Client: An arginine on one strand of my target, a YugN-like family protein, meets several side chains of my nanobody at once. What surrounds it?

The target sequence is: MKFEESGIEGLTADLNRLDDIMENEGFVRAGQWDYERVTYDRKFDMVEGRFYLRVFGYAIEGDVGARRAVIKLMTPLLGKYYYPHGVEYGEDEHFPPQLLKTSKTVLNSIKEKVSALEV

The starting nanobody is: QVQLQESGGGLVQAGGSLRLSCAVSGITFRIEYMYWYRQAPGKQRELVAIILYSGVALYADSAKGRFTISRDNTKNTVYLQMDNLKPEDTAVYYCNAKSKDGNYWGQGTQVTVSS

Structure prediction before any mutation:
Amino acid sequence: MKFEESGIEGLTADLNRLDDIMENEGFVRAGQWDYERVTYDRKFDMVEGRFYLRVFGYAIEGDVGARRAVIKLMTPLLGKYYYPHGVEYGEDEHFPPQLLKTSKTVLNSIKEKVSALEV
Amino acid sequence: QVQLQESGGGLVQAGGSLRLSCAVSGITFRIEYMYWYRQAPGKQRELVAIILYSGVALYADSAKGRFTISRDNTKNTVYLQMDNLKPEDTAVYYCNAKSKDGNYWGQGTQVTVSS
Repeated sequence: MKFEESGIEGLTADLNRLDDIMENEGFVRAGQWDYERVTYDRKFDMVEGRFYLRVFGYAIEGDVGARRAVIKLMTPLLGKYYYPHGVEYGEDEHFPPQLLKTSKTVLNSIKEKVSALEV
Repeated sequence: QVQLQESGGGLVQAGGSLRLSCAVSGITFRIEYMYWYRQAPGKQRELVAIILYSGVALYADSAKGRFTISRDNTKNTVYLQMDNLKPEDTAVYYCNAKSKDGNYWGQGTQVTVSS
């Protein structure tokens, strides 16, 4: 599922500041280390299953291996974990209504915090 | 073992279209993420688009509204349809496949857009 109306897509921030914001929102950096891109995941363990809210970002200045990089954010995704294949982000996935509400609240908080950095 | 081969590049006039393809061979596992990148002379390599195995697509700002990424999982092939091309789209375009098992790059295909 895509959150096209989140206001996250296209926002930019310094990587170190972005990492602090995302960590404070319960996200961790996921996947293998990469020079060009970052992936932030927040896990939700629920009765209905395990879900991930994922925010992709890519470097527009510097790279992820350097201490100074500027990251541009992409449209956030919500997906369900299916053992052993991984997370499925397709449009046919169904999500608990409270998870959708929580995800939108978290993304709006991120939008506000990251937007404050774009001065 | 794993090989990515881009094709479909070339010379085109501004306003024209090109379709790039990337065929993946030597793979025995599901490729979750396929990417298109580009690098213009003297510039840092930049993201163009991401496509997930499910067909979910994400675009960098430079590609929105003009480029369409798609994939055929039965052929292990990813495509980039590029419409309304501009001189600033001139670059070497790279295919990239990433999974937990590795990060694989193609050799690139040249796209040149003349004014």

Consultant: That is target Arg37, with acidic Asp34 and Glu36 nearby. The target also offers a hydrophobic patch of Phe56, Tyr58, Met74 and Leu77. All structures and outcomes here are computed predictions, not measurements. Numbering is sequential along each chain, not an antibody scheme, and the reference is the best design so far.

Client: The first round is Ile50Val+Ser54Thr+Asn96Asp. Binder Ile50 rests on target Phe56 and Met74, Ser54 grazes target Tyr89 and Gly90, and Asn96 hydrogen-bonds to target Arg37. How does predicted binding compare with the reference?

Consultant: It is predicted to be worse, so the start stays. Asp96 forms a salt bridge with target Arg37 and Thr54 packs against target Glu88 through Gly90, but Val50 loses target Phe56. That loss may outweigh the gains, though no mutation is isolated.

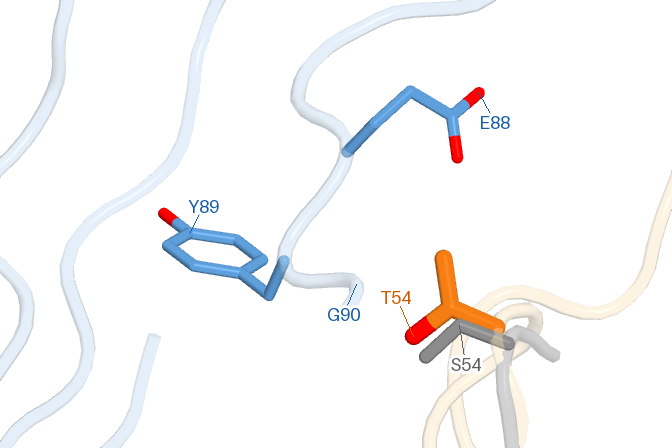
Ser54Thr beside target Glu88, Tyr89 and Gly90, with the old side chain gray, the new one orange and target residues blue. In every panel, a dashed line is a polar contact in that particular model; the text goes by what most predictions agree on, which may be fewer bonds.

Client: Binder Lys98, in CDR3, bonds to the target's Gln32 backbone and Asp34, and lies near its Arg37. Does Lys98Glu make the modelled binder less sticky?

Consultant: No, it is predicted to be stickier and becomes the reference. Glu98 lies against target Gln32 and forms a salt bridge with target Arg37, probably turning repulsion into attraction.

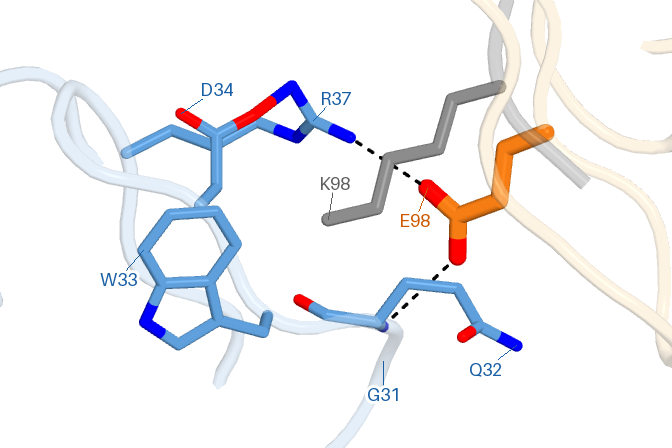
Lys98Glu with target Gln32, Asp34 and Arg37.

Client: In CDR1, Tyr33 hydrogen-bonds to target Arg54 and touches target Phe56, while Tyr35 packs and hydrogen-bonds with target Arg37. Does Tyr33His+Tyr35Phe make the predicted association less stable?

Consultant: No, it is computed to be more stable, and both carry forward. His33 keeps both contacts. Phe35 still lies against target Arg37, which gains a hydrogen bond from binder Asn103. Removing the hydroxyl may free the arginine for that partner, but either mutation could be responsible.

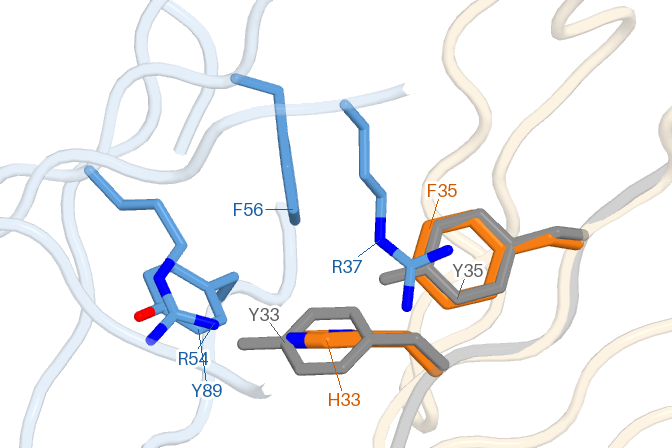
Tyr33His+Tyr35Phe with target Arg37, Arg54 and Phe56.

Client: Binder Ile31 has no steady target contact. How does Ile31Trp change predicted affinity?

Consultant: It is expected to lower it, so the reference stands. Trp31 reaches target His85, and binder Tyr53 bonds to the target's Val87 backbone. However, binder Arg30 loses target His85 and Glu88, and His33 loses target Arg54. Accommodating the bulky ring may cost more than it returns.

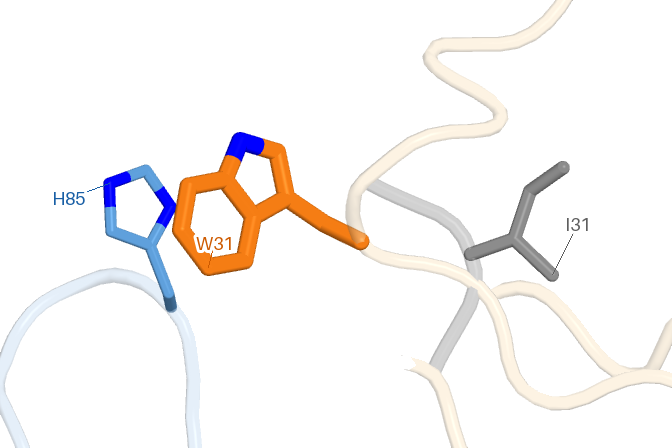
Ile31Trp with target His85.

Client: Binder Ile50 sits on target Phe56 and Met74, Ser54 skims target Tyr89 and Gly90, and Glu98 pairs with target Arg37. After Ile50Asn+Ser54Met+Glu98Asp, does the modelled binder attach better?

Consultant: No, it is predicted to attach far less well, and nothing is kept. Met54 meets target Glu88 and Asp98 retains the salt bridge, but Asn50 only brushes target Phe56. A polar amide probably suits that hydrophobic patch poorly, although the other mutations may contribute.

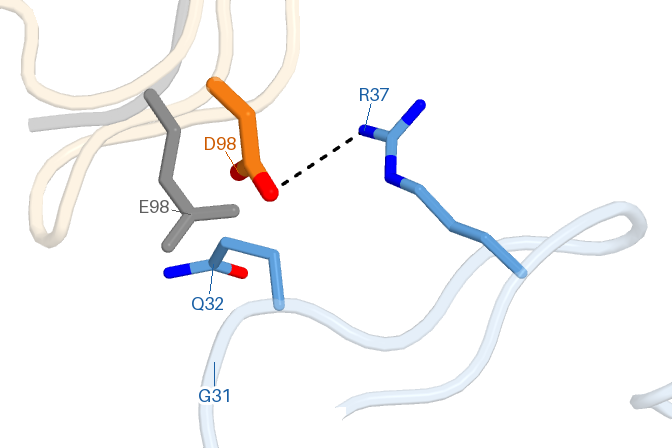
Glu98Asp with target Gly31, Gln32 and Arg37.

Client: Glu98Asp alone shortens the side chain paired with target Arg37. Is that predicted to bind tighter or looser than the reference?

Consultant: Looser, by prediction, so glutamate stays. Asp98 still makes the salt bridge, but binder Asn103 loses target Gln32 and Arg37. Glutamate's extra carbon may let the charges pair without disturbing their neighbours.

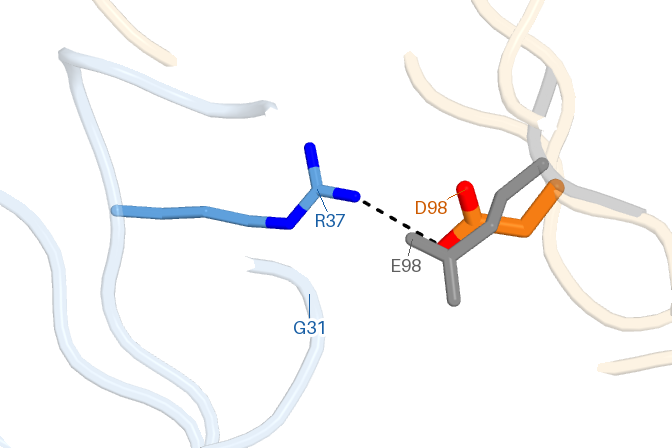
Glu98Asp with target Gly31 and Arg37.

Client: Binder Arg30 contacts target His85 and Glu88, Ala57 bonds through its backbone to target Lys2, and Asn103 contacts target Gln32 and Arg37. Following Arg30Met+Ala57Asp+Asn103Arg, how does predicted binding compare?

Consultant: It is computed to be comparable, leaving the reference unchanged. Asp57 adds a salt bridge to target Lys2, and Arg103 adds one to target Asp34. Yet Met30 gives up the bridge to target Glu88, and Arg103 puts positive charge near target Arg37. These effects may cancel.

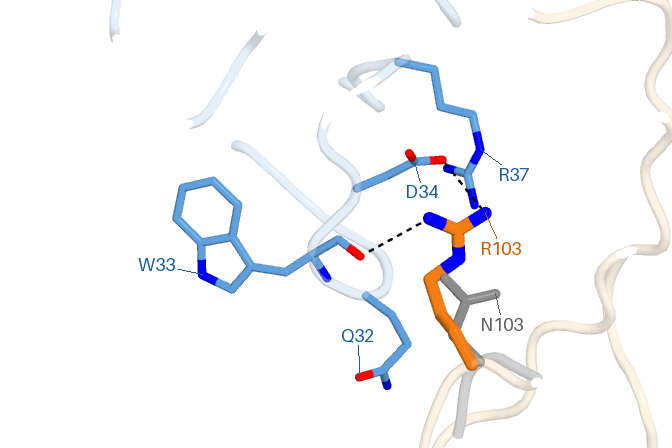
Asn103Arg with target Gln32, Trp33, Asp34 and Arg37.

Client: Binder Ile31 still lacks a steady partner, Ser54 grazes target Tyr89 and Gly90, and Asn103 meets target Gln32 and Arg37. Does Ile31Trp+Ser54Gly+Asn103Val destabilize the modelled association?

Consultant: No, the predicted association is more stable, and this becomes the reference. Trp31 rests on target His85, Val103 on target Gln32 and Trp33, and Gly54 skims target Glu88. Binder Tyr53 now bonds to the target backbone at Gly86 and Val87, while Arg30 and His33 suffer the same losses as with Ile31Trp alone. Since that mutation fares worse by itself, its companions probably matter. Glycine may let CDR2 settle, and valine offers a nonpolar surface to the target's tryptophan.

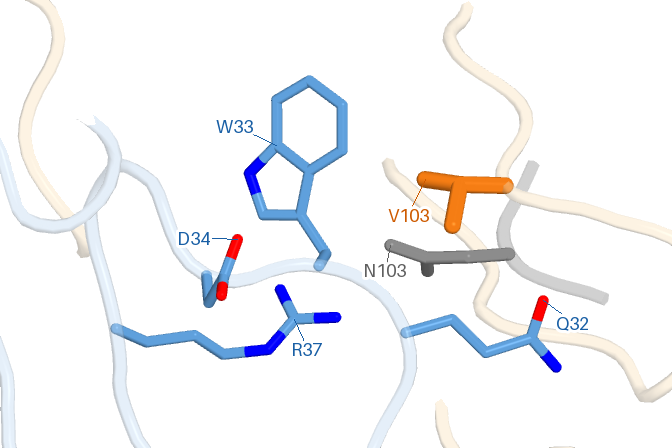
Asn103Val with target Gln32, Trp33, Asp34 and Arg37.

Client: Binder Phe35 lies against target Arg37, and Asp101 has no steady contact. How does Phe35Tyr+Asp101Ile change predicted affinity?

Consultant: It is expected to stay about the same, and neither is adopted. Tyr35 packs as phenylalanine does, and Ile101 also finds no steady partner. The ring at binder position 35 seems sufficient, with or without a hydroxyl.

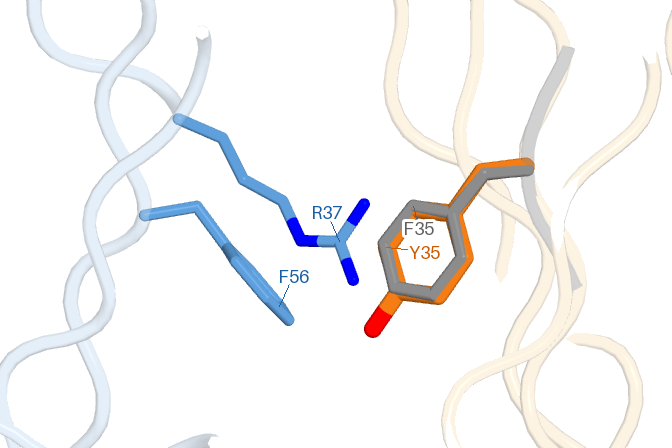
Phe35Tyr with target Arg37 and Phe56.

Client: Binder Asn96 and Glu98 both engage target Arg37, and Val103 covers target Gln32 and Trp33. After Asn96Asp+Glu98Thr+Val103Met, is attachment predicted to improve?

Consultant: No, computed attachment is far worse, so the reference holds. Asp96 takes over the salt bridge, Thr98 hydrogen-bonds to target Arg37 and touches target Trp33, and Met103 merely brushes target Glu36 and Arg37. The relocated charge may not make up for losing glutamate's contacts and valine's packing.

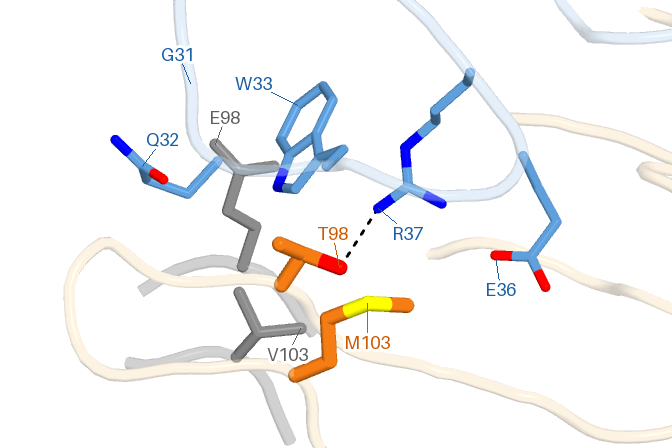
Glu98Thr+Val103Met with target Gln32, Trp33, Glu36 and Arg37.

Client: Binder Tyr53 hydrogen-bonds to the target backbone at Gly86 and Val87. Is the Tyr53Asp variant expected to be less sticky?

Consultant: Yes, far less sticky in the prediction, so tyrosine stays. Asp53 loses those bonds and sits near target Glu88, where the negative charges probably repel.

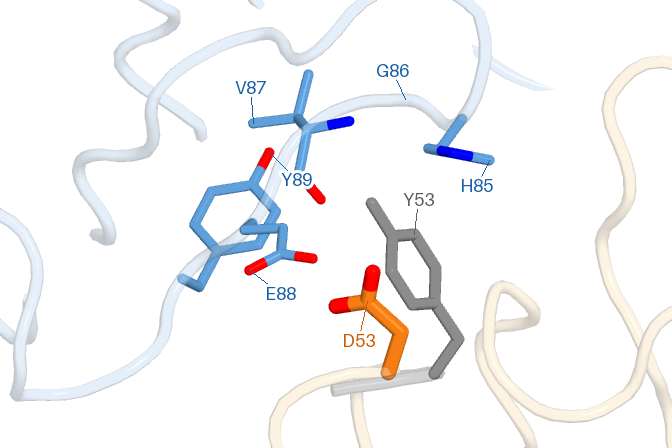
Tyr53Asp with target Gly86, Val87 and Glu88.

Client: Binder Ser99 bonds through its backbone to target Gln32. Does Ser99Thr make the modelled association less stable?

Consultant: No, predicted stability is about the same, and serine stays. Thr99 makes the same bond, which presumably depends little on the side chain.

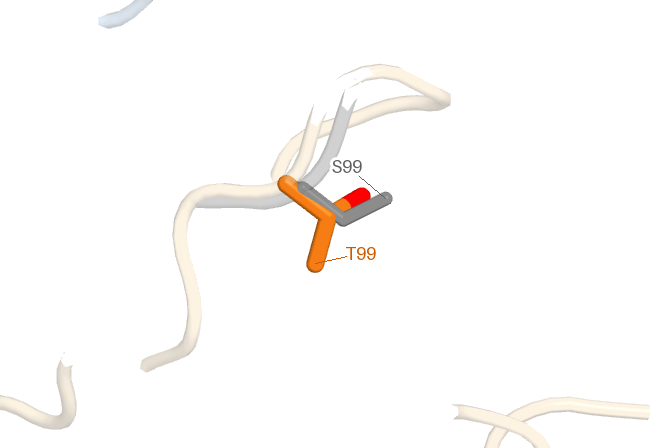
Ser99Thr, with no target residue close enough to be drawn.

Client: Binder Lys100 only grazes target Gln32. What does Lys100Ser do to predicted affinity?

Consultant: It is expected to leave it about unchanged, and the reference stands. Ser100 skims target Trp33, while binder Glu98 and Ser99 lose their hydrogen bonds with target Gln32. That suggests neither the lysine nor those bonds are essential.

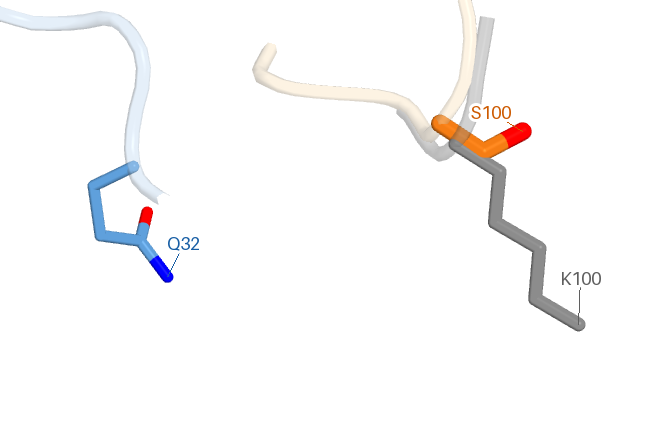
Lys100Ser with target Gln32.

Client: Binder Tyr59 lightly touches target Met74. Is Tyr59Phe modelled as tighter or looser?

Consultant: Neither. Predicted affinity roughly matches the reference, which is retained. Phe59 makes the same faint contact, so the hydroxyl appears to add little.

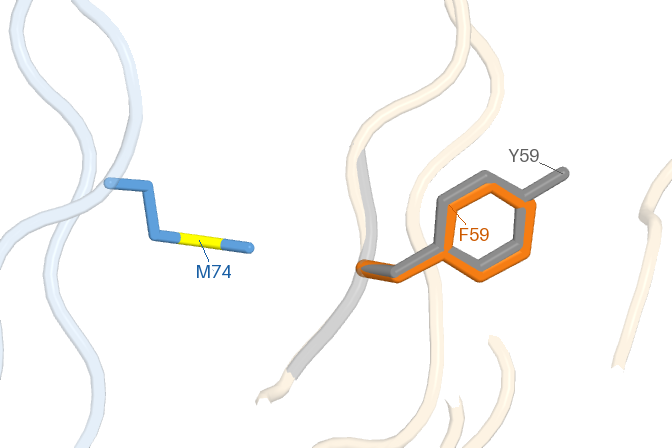
Tyr59Phe with target Met74.

Client: Binder Tyr53 bonds to target Gly86 and Val87, and the Ala57 backbone to target Lys2. Following Tyr53Pro+Ala57Gly, how does predicted binding compare?

Consultant: It is predicted to bind comparably, and neither carries forward. Gly57 keeps its bond, while Pro53 packs against target Tyr89 with a hydrogen bond between their backbones. Binder Arg30 regains target Glu88, and Trp31 adds target Tyr82 and Gly86. These contacts may replace tyrosine's, suggesting that aspartate's trouble here goes beyond losing the ring.

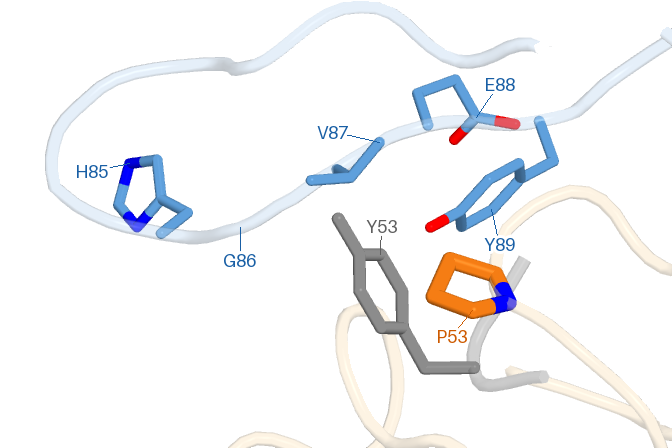
Tyr53Pro with target Gly86, Val87, Glu88 and Tyr89.

Client: Binder Ala57 has that backbone bond to target Lys2, and Glu98 contacts target Gly31, Gln32 and Arg37. After Ala57Gly+Glu98Asp, is the modelled binder less sticky?

Consultant: Yes, it is predicted to be less sticky, so the reference remains. Gly57 preserves the bond, and Asp98 holds target Gln32 and Arg37 but loses target Gly31. The shorter acid is the likelier cause, since it also fares worse alone.

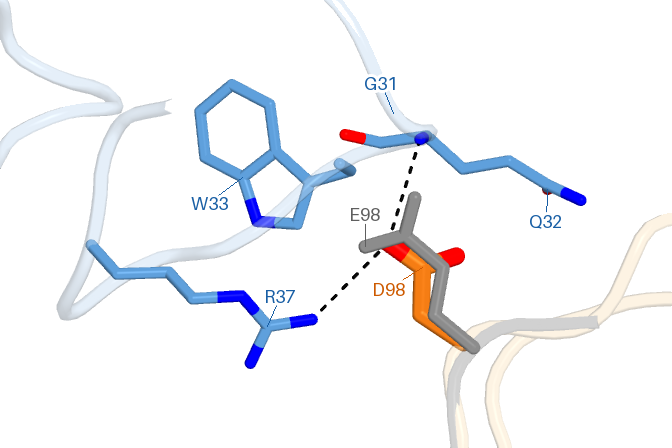
Glu98Asp with target Gly31, Gln32, Trp33 and Arg37.

Client: Which design is best overall?

Consultant: The one carrying Ile31Trp+Tyr33His+Tyr35Phe+Ser54Gly+Lys98Glu+Asn103Val. It is predicted to bind far better than the start, with a confidently modelled interface.

Its sequence is: QVQLQESGGGLVQAGGSLRLSCAVSGITFRWEHMFWYRQAPGKQRELVAIILYGGVALYADSAKGRFTISRDNTKNTVYLQMDNLKPEDTAVYYCNAESKDGVYWGQGTQVTVSS

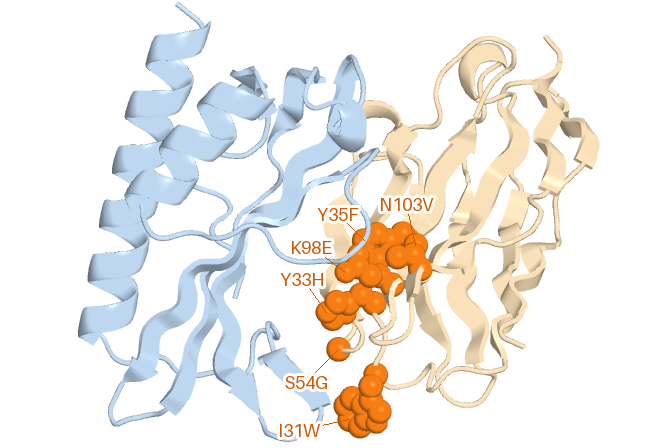
The whole final complex, with the target pale blue, the binder pale orange and side chains that differ from the start as orange spheres.

Client: What does this target want from a binder?

Consultant: Around target Arg37, the predictions most clearly favor glutamate at binder position 98, ahead of lysine or the shorter aspartate. The favored design supports it with Asn96, an aromatic ring at 35, and Val103 against target Trp33. His33, Phe35, Trp31, Gly54 and Val103 are favored only as parts of combinations.

On the hydrophobic patch, the predictions favor keeping binder Ile50, alongside Leu47, Leu52 and Leu58. Framework Arg45, Asp61 and Lys64 pair with target Glu36, Lys72 and Glu9, respectively, though no round tests those pairs or the leucines. Binder position 53 appears to need an uncharged residue that engages the target backbone, while 57, 59 and 99 through 101 seem tolerant.

The predictions argue against an acid at binder position 53, near target Glu88, and against positive charge at 98, near target Arg37. Less certainly, they disfavor a smaller or polar side chain at 50 and aspartate at 96.